Nanobody design against a HicB family protein from Peribacillus deserti

Target sequence: MGGEQMPFYQFYALVEPREDAFFVKFPDIKSCFAEGKTRTEAVTLAEDTLGAYLSFCEDERTEIPEPSSESDIEVIQGTSLVQVQVNTDQYKGRTP

Starting nanobody (VHH): EVQLVESGGGLVQAGGSLRLSCVASGITLSRFSLAWYRQPPGNERDWVATIIFDLPYYADSVKGRFTVSRDNAKNTLYLQMNSLEPEDTATYYCWDYENDIWGQGTLVTVSS

Predicted structure:
């Protein structure tokens, strides 16, 4: 059955280079950030942060914000925009 | 007054252990992302560890040696540091990202 809805979410993240690191934040999700020595590490940690947060929201039945479109996000010079996709089923069983 | 206060720093020989505490007052620590950063002498502040709920994440340089944890009932974030190396010498800061509050720092000096 190819028509079933999947527990996928997509949110844009801003990647800010630092002197020896990359910082990642989500314009729509104020609780989520990550940092890593490489861009790949930082984005991977951001994906885990987002997945854990959204899984918590599902478990608690907390409203999840509507993701902003690319055109609604201000990208400052030196930063980049990346779309992060998570499947919250992979984070179930992680409770506070 | 809202503040985060780190403690537990000090002088320790290489191979030793220290446990840092970060106690919040005037505010409840975020249930989500809490972090430890460190600033080595003369260098930029570096990320050390983050805890999201009870899920810890570590910089490669400390993985396997450091453990971040939290005790929500005591409004406290911890960093257990084992197998310390001279390169771990730094001022250690806790950060509550959601509330955008930093502690004042606690100095850790690891002698060879």
């Amino acid at each position: 059955m190819g028509g079933e809805q999947m527990p996928f979410y997509q949110f844009y993240a801003l990647v800010e280079p630092r002197e020896d690191a990359f910082f990642v934040k989500f314009p729509d999700i104020k609780s989520c950030f990550a940092e890593g020595k490489t861009r790949t590490e930082a984005v991977t940690l951001a994906e885990d942060t987002l997945g854990a947060y959204l899984s918590f929201c599902e478990d608690e039945r907390t409203e999840i914000p509507e993701p902003s479109s690319e055109s609604d996000i201000e990208v400052i010079q030196g930063t980049s925009l990346v779309q992060v996709q998570v499947n919250t089923d992979q984070y179930k069983g992680r409770t506070p | 007054e809202v503040q985060l206060v780190e403690s537990g720093g000090g002088l320790v020989q290489a191979g030793g252990s220290l446990r840092l505490s970060c106690v919040a007052s005037g505010i409840t620590l975020s249930r989500f992302s809490l972090a430890w950063y460190r600033q080595p002498p003369g260098n930029e502040r570096d990320w050390v560890a983050t805890i999201i709920f009870d899920l810890p994440y570590y910089a490669d340089s400390v993985k396997g040696r450091f453990t971040v944890s939290r005790d929500n009932a005591k409004n406290t974030l911890y960093l257990q540091m084992n197998s310390l190396e001279p390169e771990d010498t730094a001022t250690y800061y806790c950060w509550d990202y959601e509330n955008d509050i930093w502690g004042q720092g606690t100095l850790v000096t690891v002698s060879s």

The site on the target combined helical residues (including L45, D48, T49, Y53 and F56), strand residues (F23, K25, E35) and a loop stretch from K30 to F33. The nanobody met it with all three CDRs and part of its framework. Numbering is sequential along each chain, and every swap is in the binder. All structures and effects on binding were computed, not measured.

1. The swap E98→I in CDR3 came out far behind the starting design in the prediction. E98 had only grazed target K30 and S31, and the candidate could not be placed reliably. Such light contact does not explain the loss, though a hydrophobic side chain may suit this polar spot poorly.

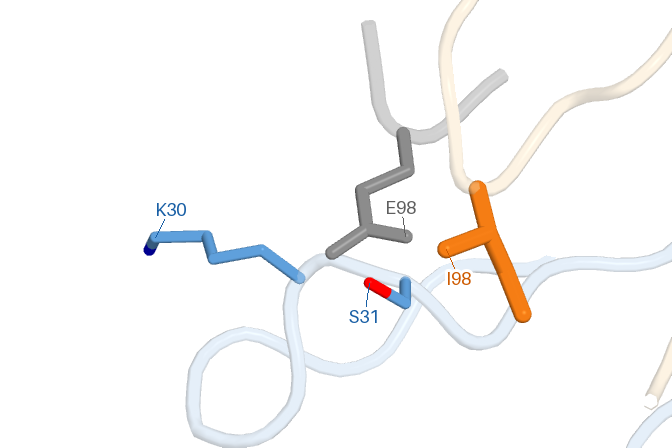
E98→I near target K30 and S31, with the old side chain gray, the new one orange and target residues blue. Only one of the repeated predictions is pictured each time, with dashes for its possible hydrogen bonds; the discussion ignores those that don't recur across predictions.

2. S33→V in CDR1 was expected to reduce affinity. The serine had hydrogen-bonded to the backbone of target S31 and lain against target F33. Valine kept the ring contact but, lacking a hydroxyl, lost the bond, which probably contributed to the setback.

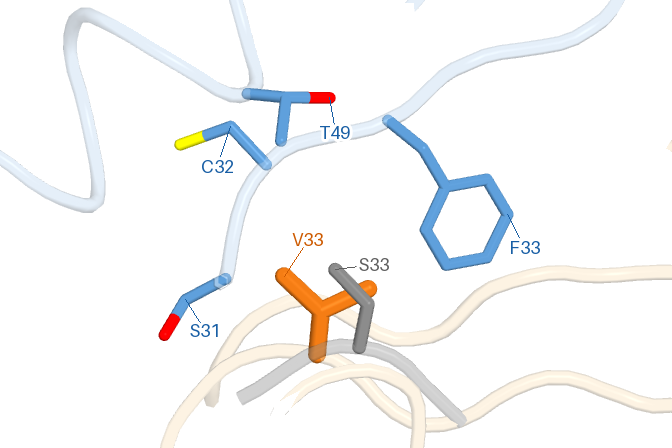
S33→V with target S31, C32, F33 and T49.

3. Y97→G in CDR3 was predicted to destabilize the complex severely. The tyrosine had covered target F23, K30, S31 and F33, and no dependable binding mode emerged without it. Glycine has no side chain to fill that space.

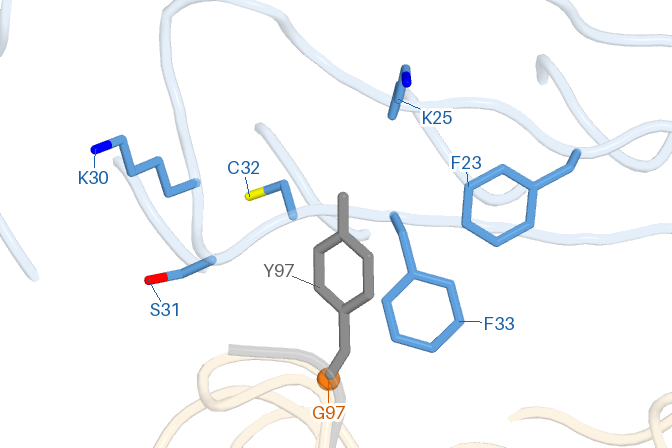
Y97→G, overlaid on the earlier pose, with target F23, K30, S31 and F33.

4. F32→K, D54→T and Y97→R were together computed to be unfavorable. Binder K32 lost the phenylalanine's hold on target S31, Y53 and F56, while R97 brought a positive charge close to target K25. New contacts, including binder T54 with target P96 and binder R31 with target T62, apparently did not compensate.

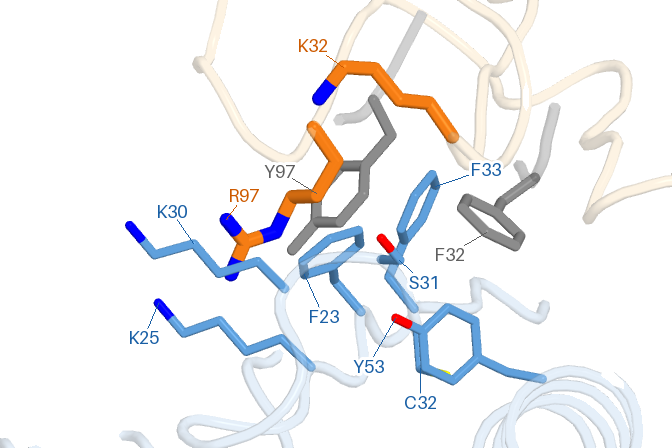
Y97→R and F32→K with target F23, K25, S31, F33 and Y53.

5. With S33→F, the candidate fell far behind in the prediction. Its position on the target was uncertain. A phenyl ring cannot make serine's hydrogen bond to the target S31 backbone and is probably too bulky to sit so close to it.

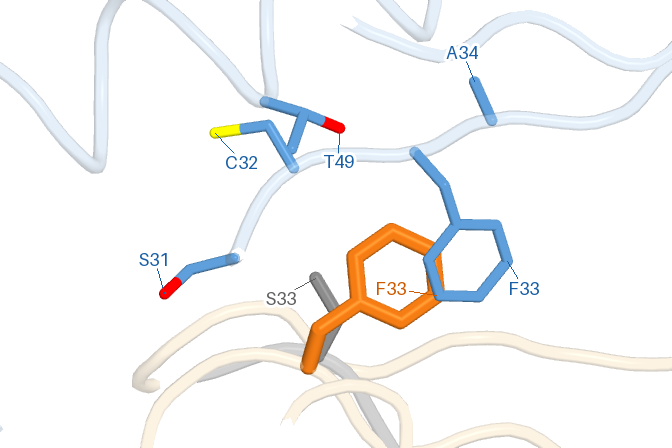
S33→F, overlaid on the earlier pose, with target S31, C32 and F33.

6. Combining S33→I, F53→L and W95→F was expected to reduce affinity sharply. No reliable pose was found. The swaps removed the serine hydroxyl and shrank the side chains facing target F56 and F23. Their effects could not be separated, although isoleucine resembles the valine of candidate 2.

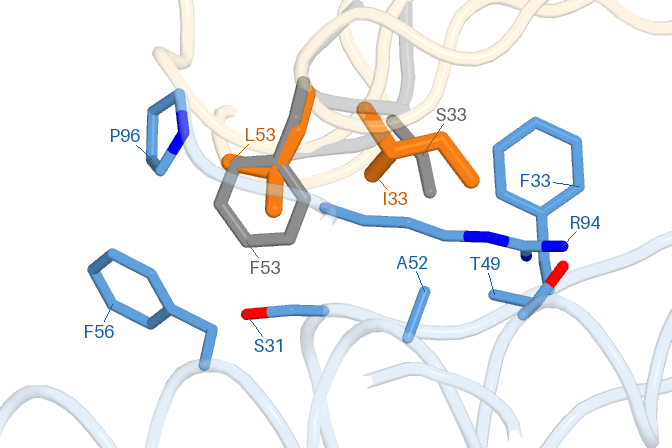
F53→L and S33→I, overlaid on the earlier pose, with target S31, F33, F56 and P96.

7. I52→W in CDR2 came out behind in the prediction. Isoleucine had rested on target T49, and tryptophan also reached target C32, A52 and Y53. However, binder W47 lost contact with target L45, suggesting that the larger ring disturbed the fit nearby.

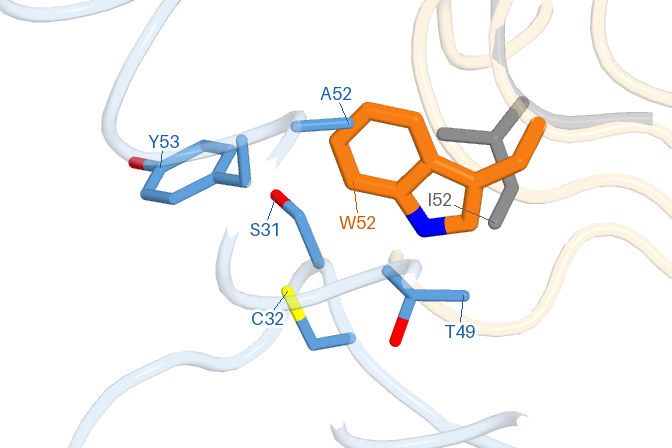
I52→W with target C32, T49, A52 and Y53.

8. D54→E, L55→I and Y97→L were jointly computed to be strongly unfavorable. The model gave no trustworthy arrangement. Binder D54 had made no lasting contact, and L55 had touched target R94. Losing the broad ring of Y97 was a plausible cause, but it was not isolated here.

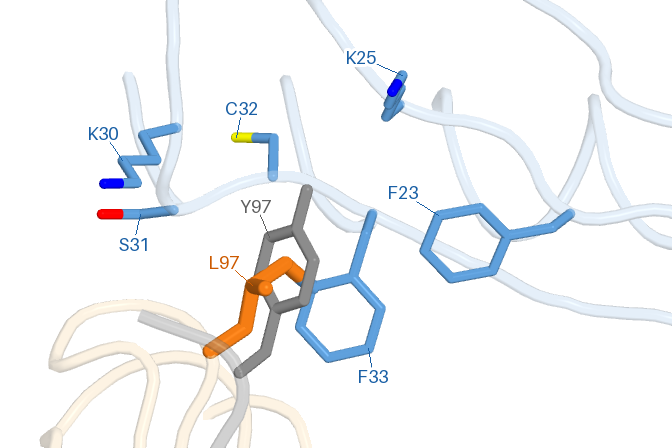
Y97→L with target F23, K30, S31 and F33.

9. F53→L in CDR2 was predicted to stabilize the complex, and this candidate became the running best. Phenylalanine had touched target Y53, F56 and P96, whereas leucine kept only F56. Reduced contact does not itself explain the gain, but a smaller aliphatic group may fit more easily beside that ring.

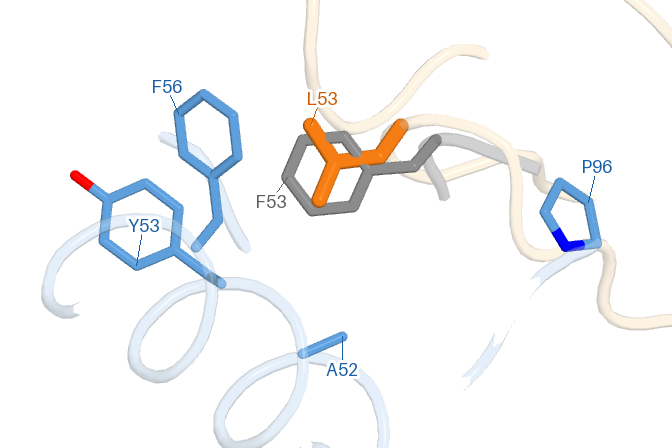
F53→L with target Y53, F56 and P96.

10. R31→L, F32→M and Y57→D together came out far behind the running best in the prediction. Binder positions 31 and 32 both let go of target F56, and Y97 lost target S31 and C32. Binder Y57 had lain against target L45 and D48, but aspartate only brushed L45 and T49. Its charge may also have been unwelcome near target D48.

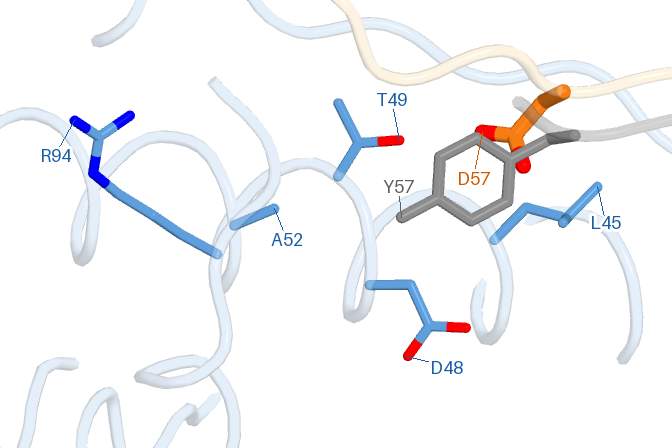
Y57→D with target L45, D48 and T49.

11. Y97→R, this time alone, was expected to reduce affinity greatly. Arginine hydrogen-bonded to the target K30 backbone but gave up target F23, S31 and C32 and approached the like-charged K25. Binder F32 also slipped off target F56. Charge repulsion and lost aromatic packing probably outweighed the new bond.

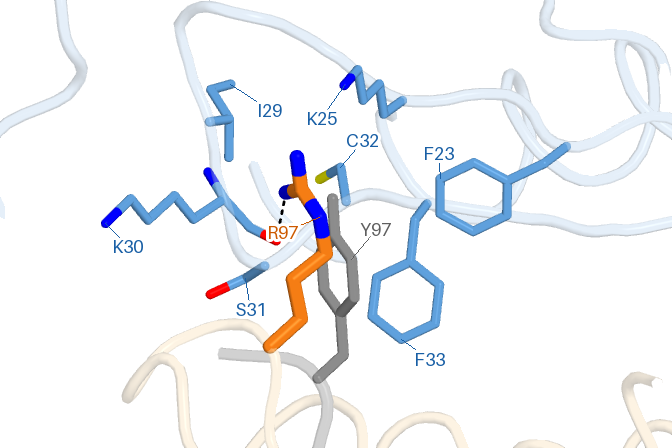
Y97→R with target F23, K25, K30 and F33.

12. R31→K, D54→G and Y57→H were together expected to enhance affinity, and all three were carried forward. Binder K31 stayed against target F56, while G54 dropped a contact that aspartate had by then made with target P96. Histidine kept tyrosine's contacts with target L45 and D48 and added a hydrogen bond to D48. That bond may have helped, but no swap was tested alone.

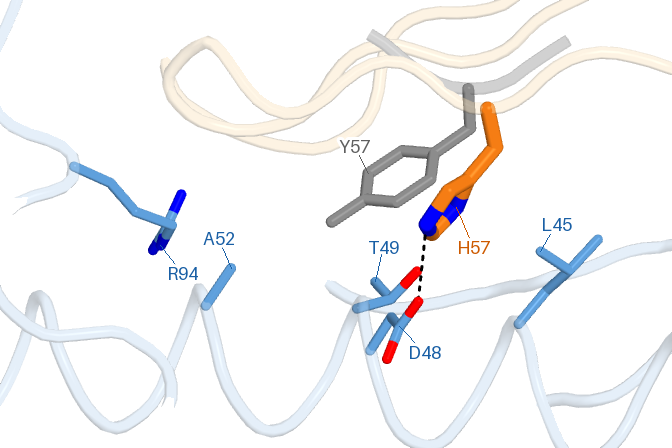
Y57→H with target L45, D48 and T49.

13. S33→W, I52→S and H57→M were predicted to destabilize the complex markedly. The candidate could not be positioned with confidence. It had lost the side chains that hydrogen-bonded to target S31 and D48, along with the hydrophobic group against target T49. Any of these losses, or tryptophan's bulk, could have contributed.

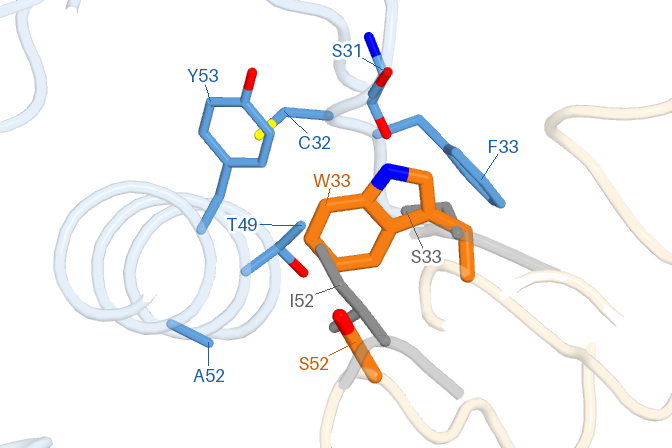
S33→W and I52→S with target S31, F33, T49 and Y53.

14. L53→I came out ahead in the prediction and gave a new running best. Both side chains lay against target F56, so the contacts did not explain the gain. Isoleucine branches closer to the backbone, which may suit the shape of this loop.

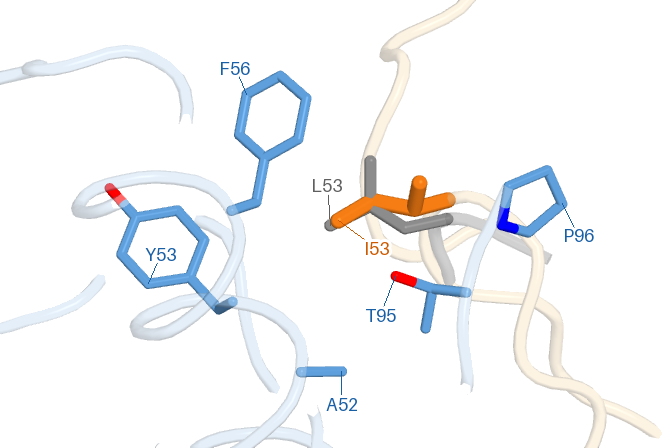
L53→I with target A52, Y53 and F56.

15. The combination of S33→T, I53→L and Y97→W was computed to be highly unfavorable. No credible pose resulted. The return to leucine undid the previous swap, while the other two enlarged residues fitted against the target's K30–F33 stretch. Threonine retains a hydroxyl, so crowding was one possible, untested cause.

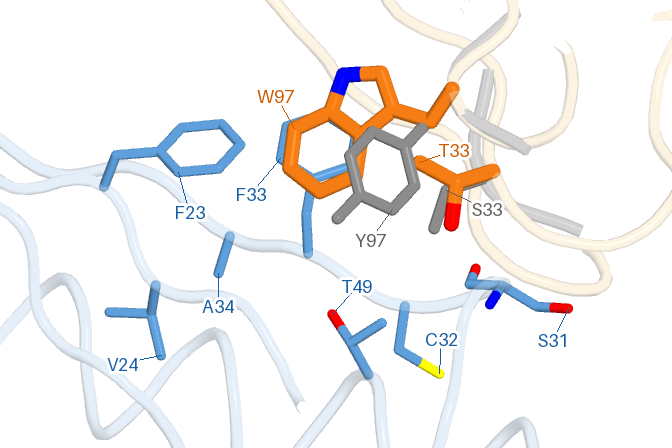
Y97→W and S33→T, overlaid on the earlier pose, with target F23, S31, C32 and F33.

16. G54→S left predicted affinity about the same, and glycine was retained. Glycine had only skimmed target T95, and serine found no consistent partner, as might be expected at the edge of an interface.

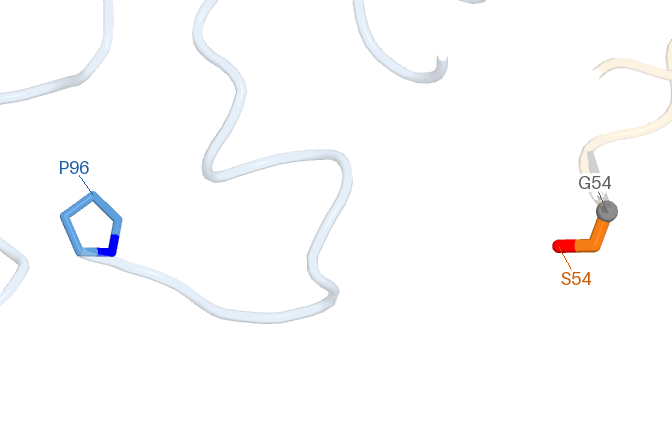
G54→S with target P96.

17. F32→N, I52→L and E98→D came out well behind in the prediction, a large loss. Binder N32 lost target S31, Y53 and F56, and a backbone-to-backbone hydrogen bond between binder S33 and target S31 disappeared. Binder L52 kept isoleucine's partners, and D98 preserved the bond that E98 now made to target S31. Removing the phenylalanine was therefore the likeliest cause, though unproven.

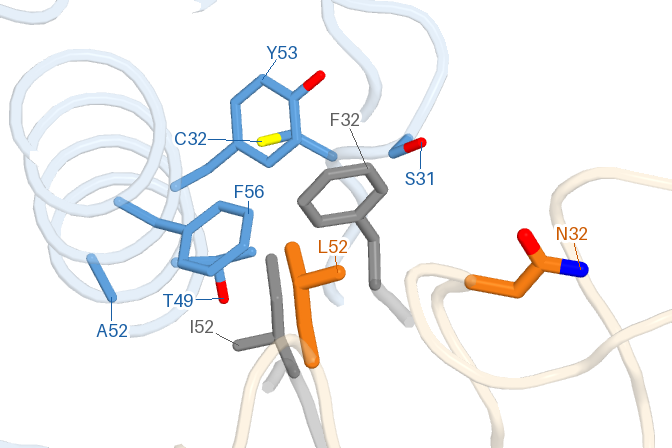
I52→L and F32→N with target S31, T49, Y53 and F56.

18. G54→K was computed to be roughly neutral, so the running best stood. Like serine, lysine made no persistent contact with the target, suggesting that this position had room for a long, charged side chain.

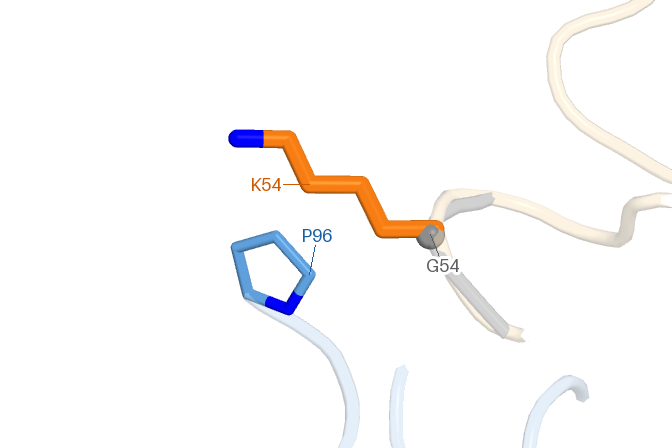
G54→K with target P96.

The best design overall was candidate 14, which carried R31→K, F53→I, D54→G and Y57→H. It came out far ahead of the start in the prediction, with a confidently modelled interface.

Final sequence: EVQLVESGGGLVQAGGSLRLSCVASGITLSKFSLAWYRQPPGNERDWVATIIIGLPHYADSVKGRFTVSRDNAKNTLYLQMNSLEPEDTATYYCWDYENDIWGQGTLVTVSS

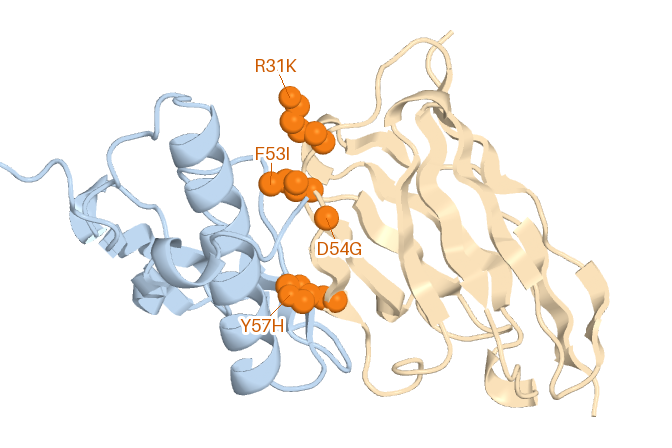
The final complex, with the target pale blue, the binder pale orange and side chains that differ from the start as orange spheres.

Against the target's K30–F33 stretch, the predictions favor a small serine at binder position 33, bonded to the target S31 backbone, a tyrosine at 97 and a polar residue such as glutamate at 98. Binder W95 against target F23 and F33, Y37 against target E35 and W47 against target L45 support this core, although none was swapped alone.

Along the helical face, the predictions favor medium-sized aliphatic side chains: isoleucine at binder 52 against target T49 and Y53, and at 53 against target F56. They also support keeping binder F32 against target Y53 and F56, and H57 bonded to target D48, though both were tested only in combinations. Position 54 tolerated glycine, serine and lysine.

The predictions argue against hydrophobic or bulky residues at binder 33, tryptophan at 52, isoleucine at 98, and either removing the side chain at 97 or placing a positive charge there, next to target K25.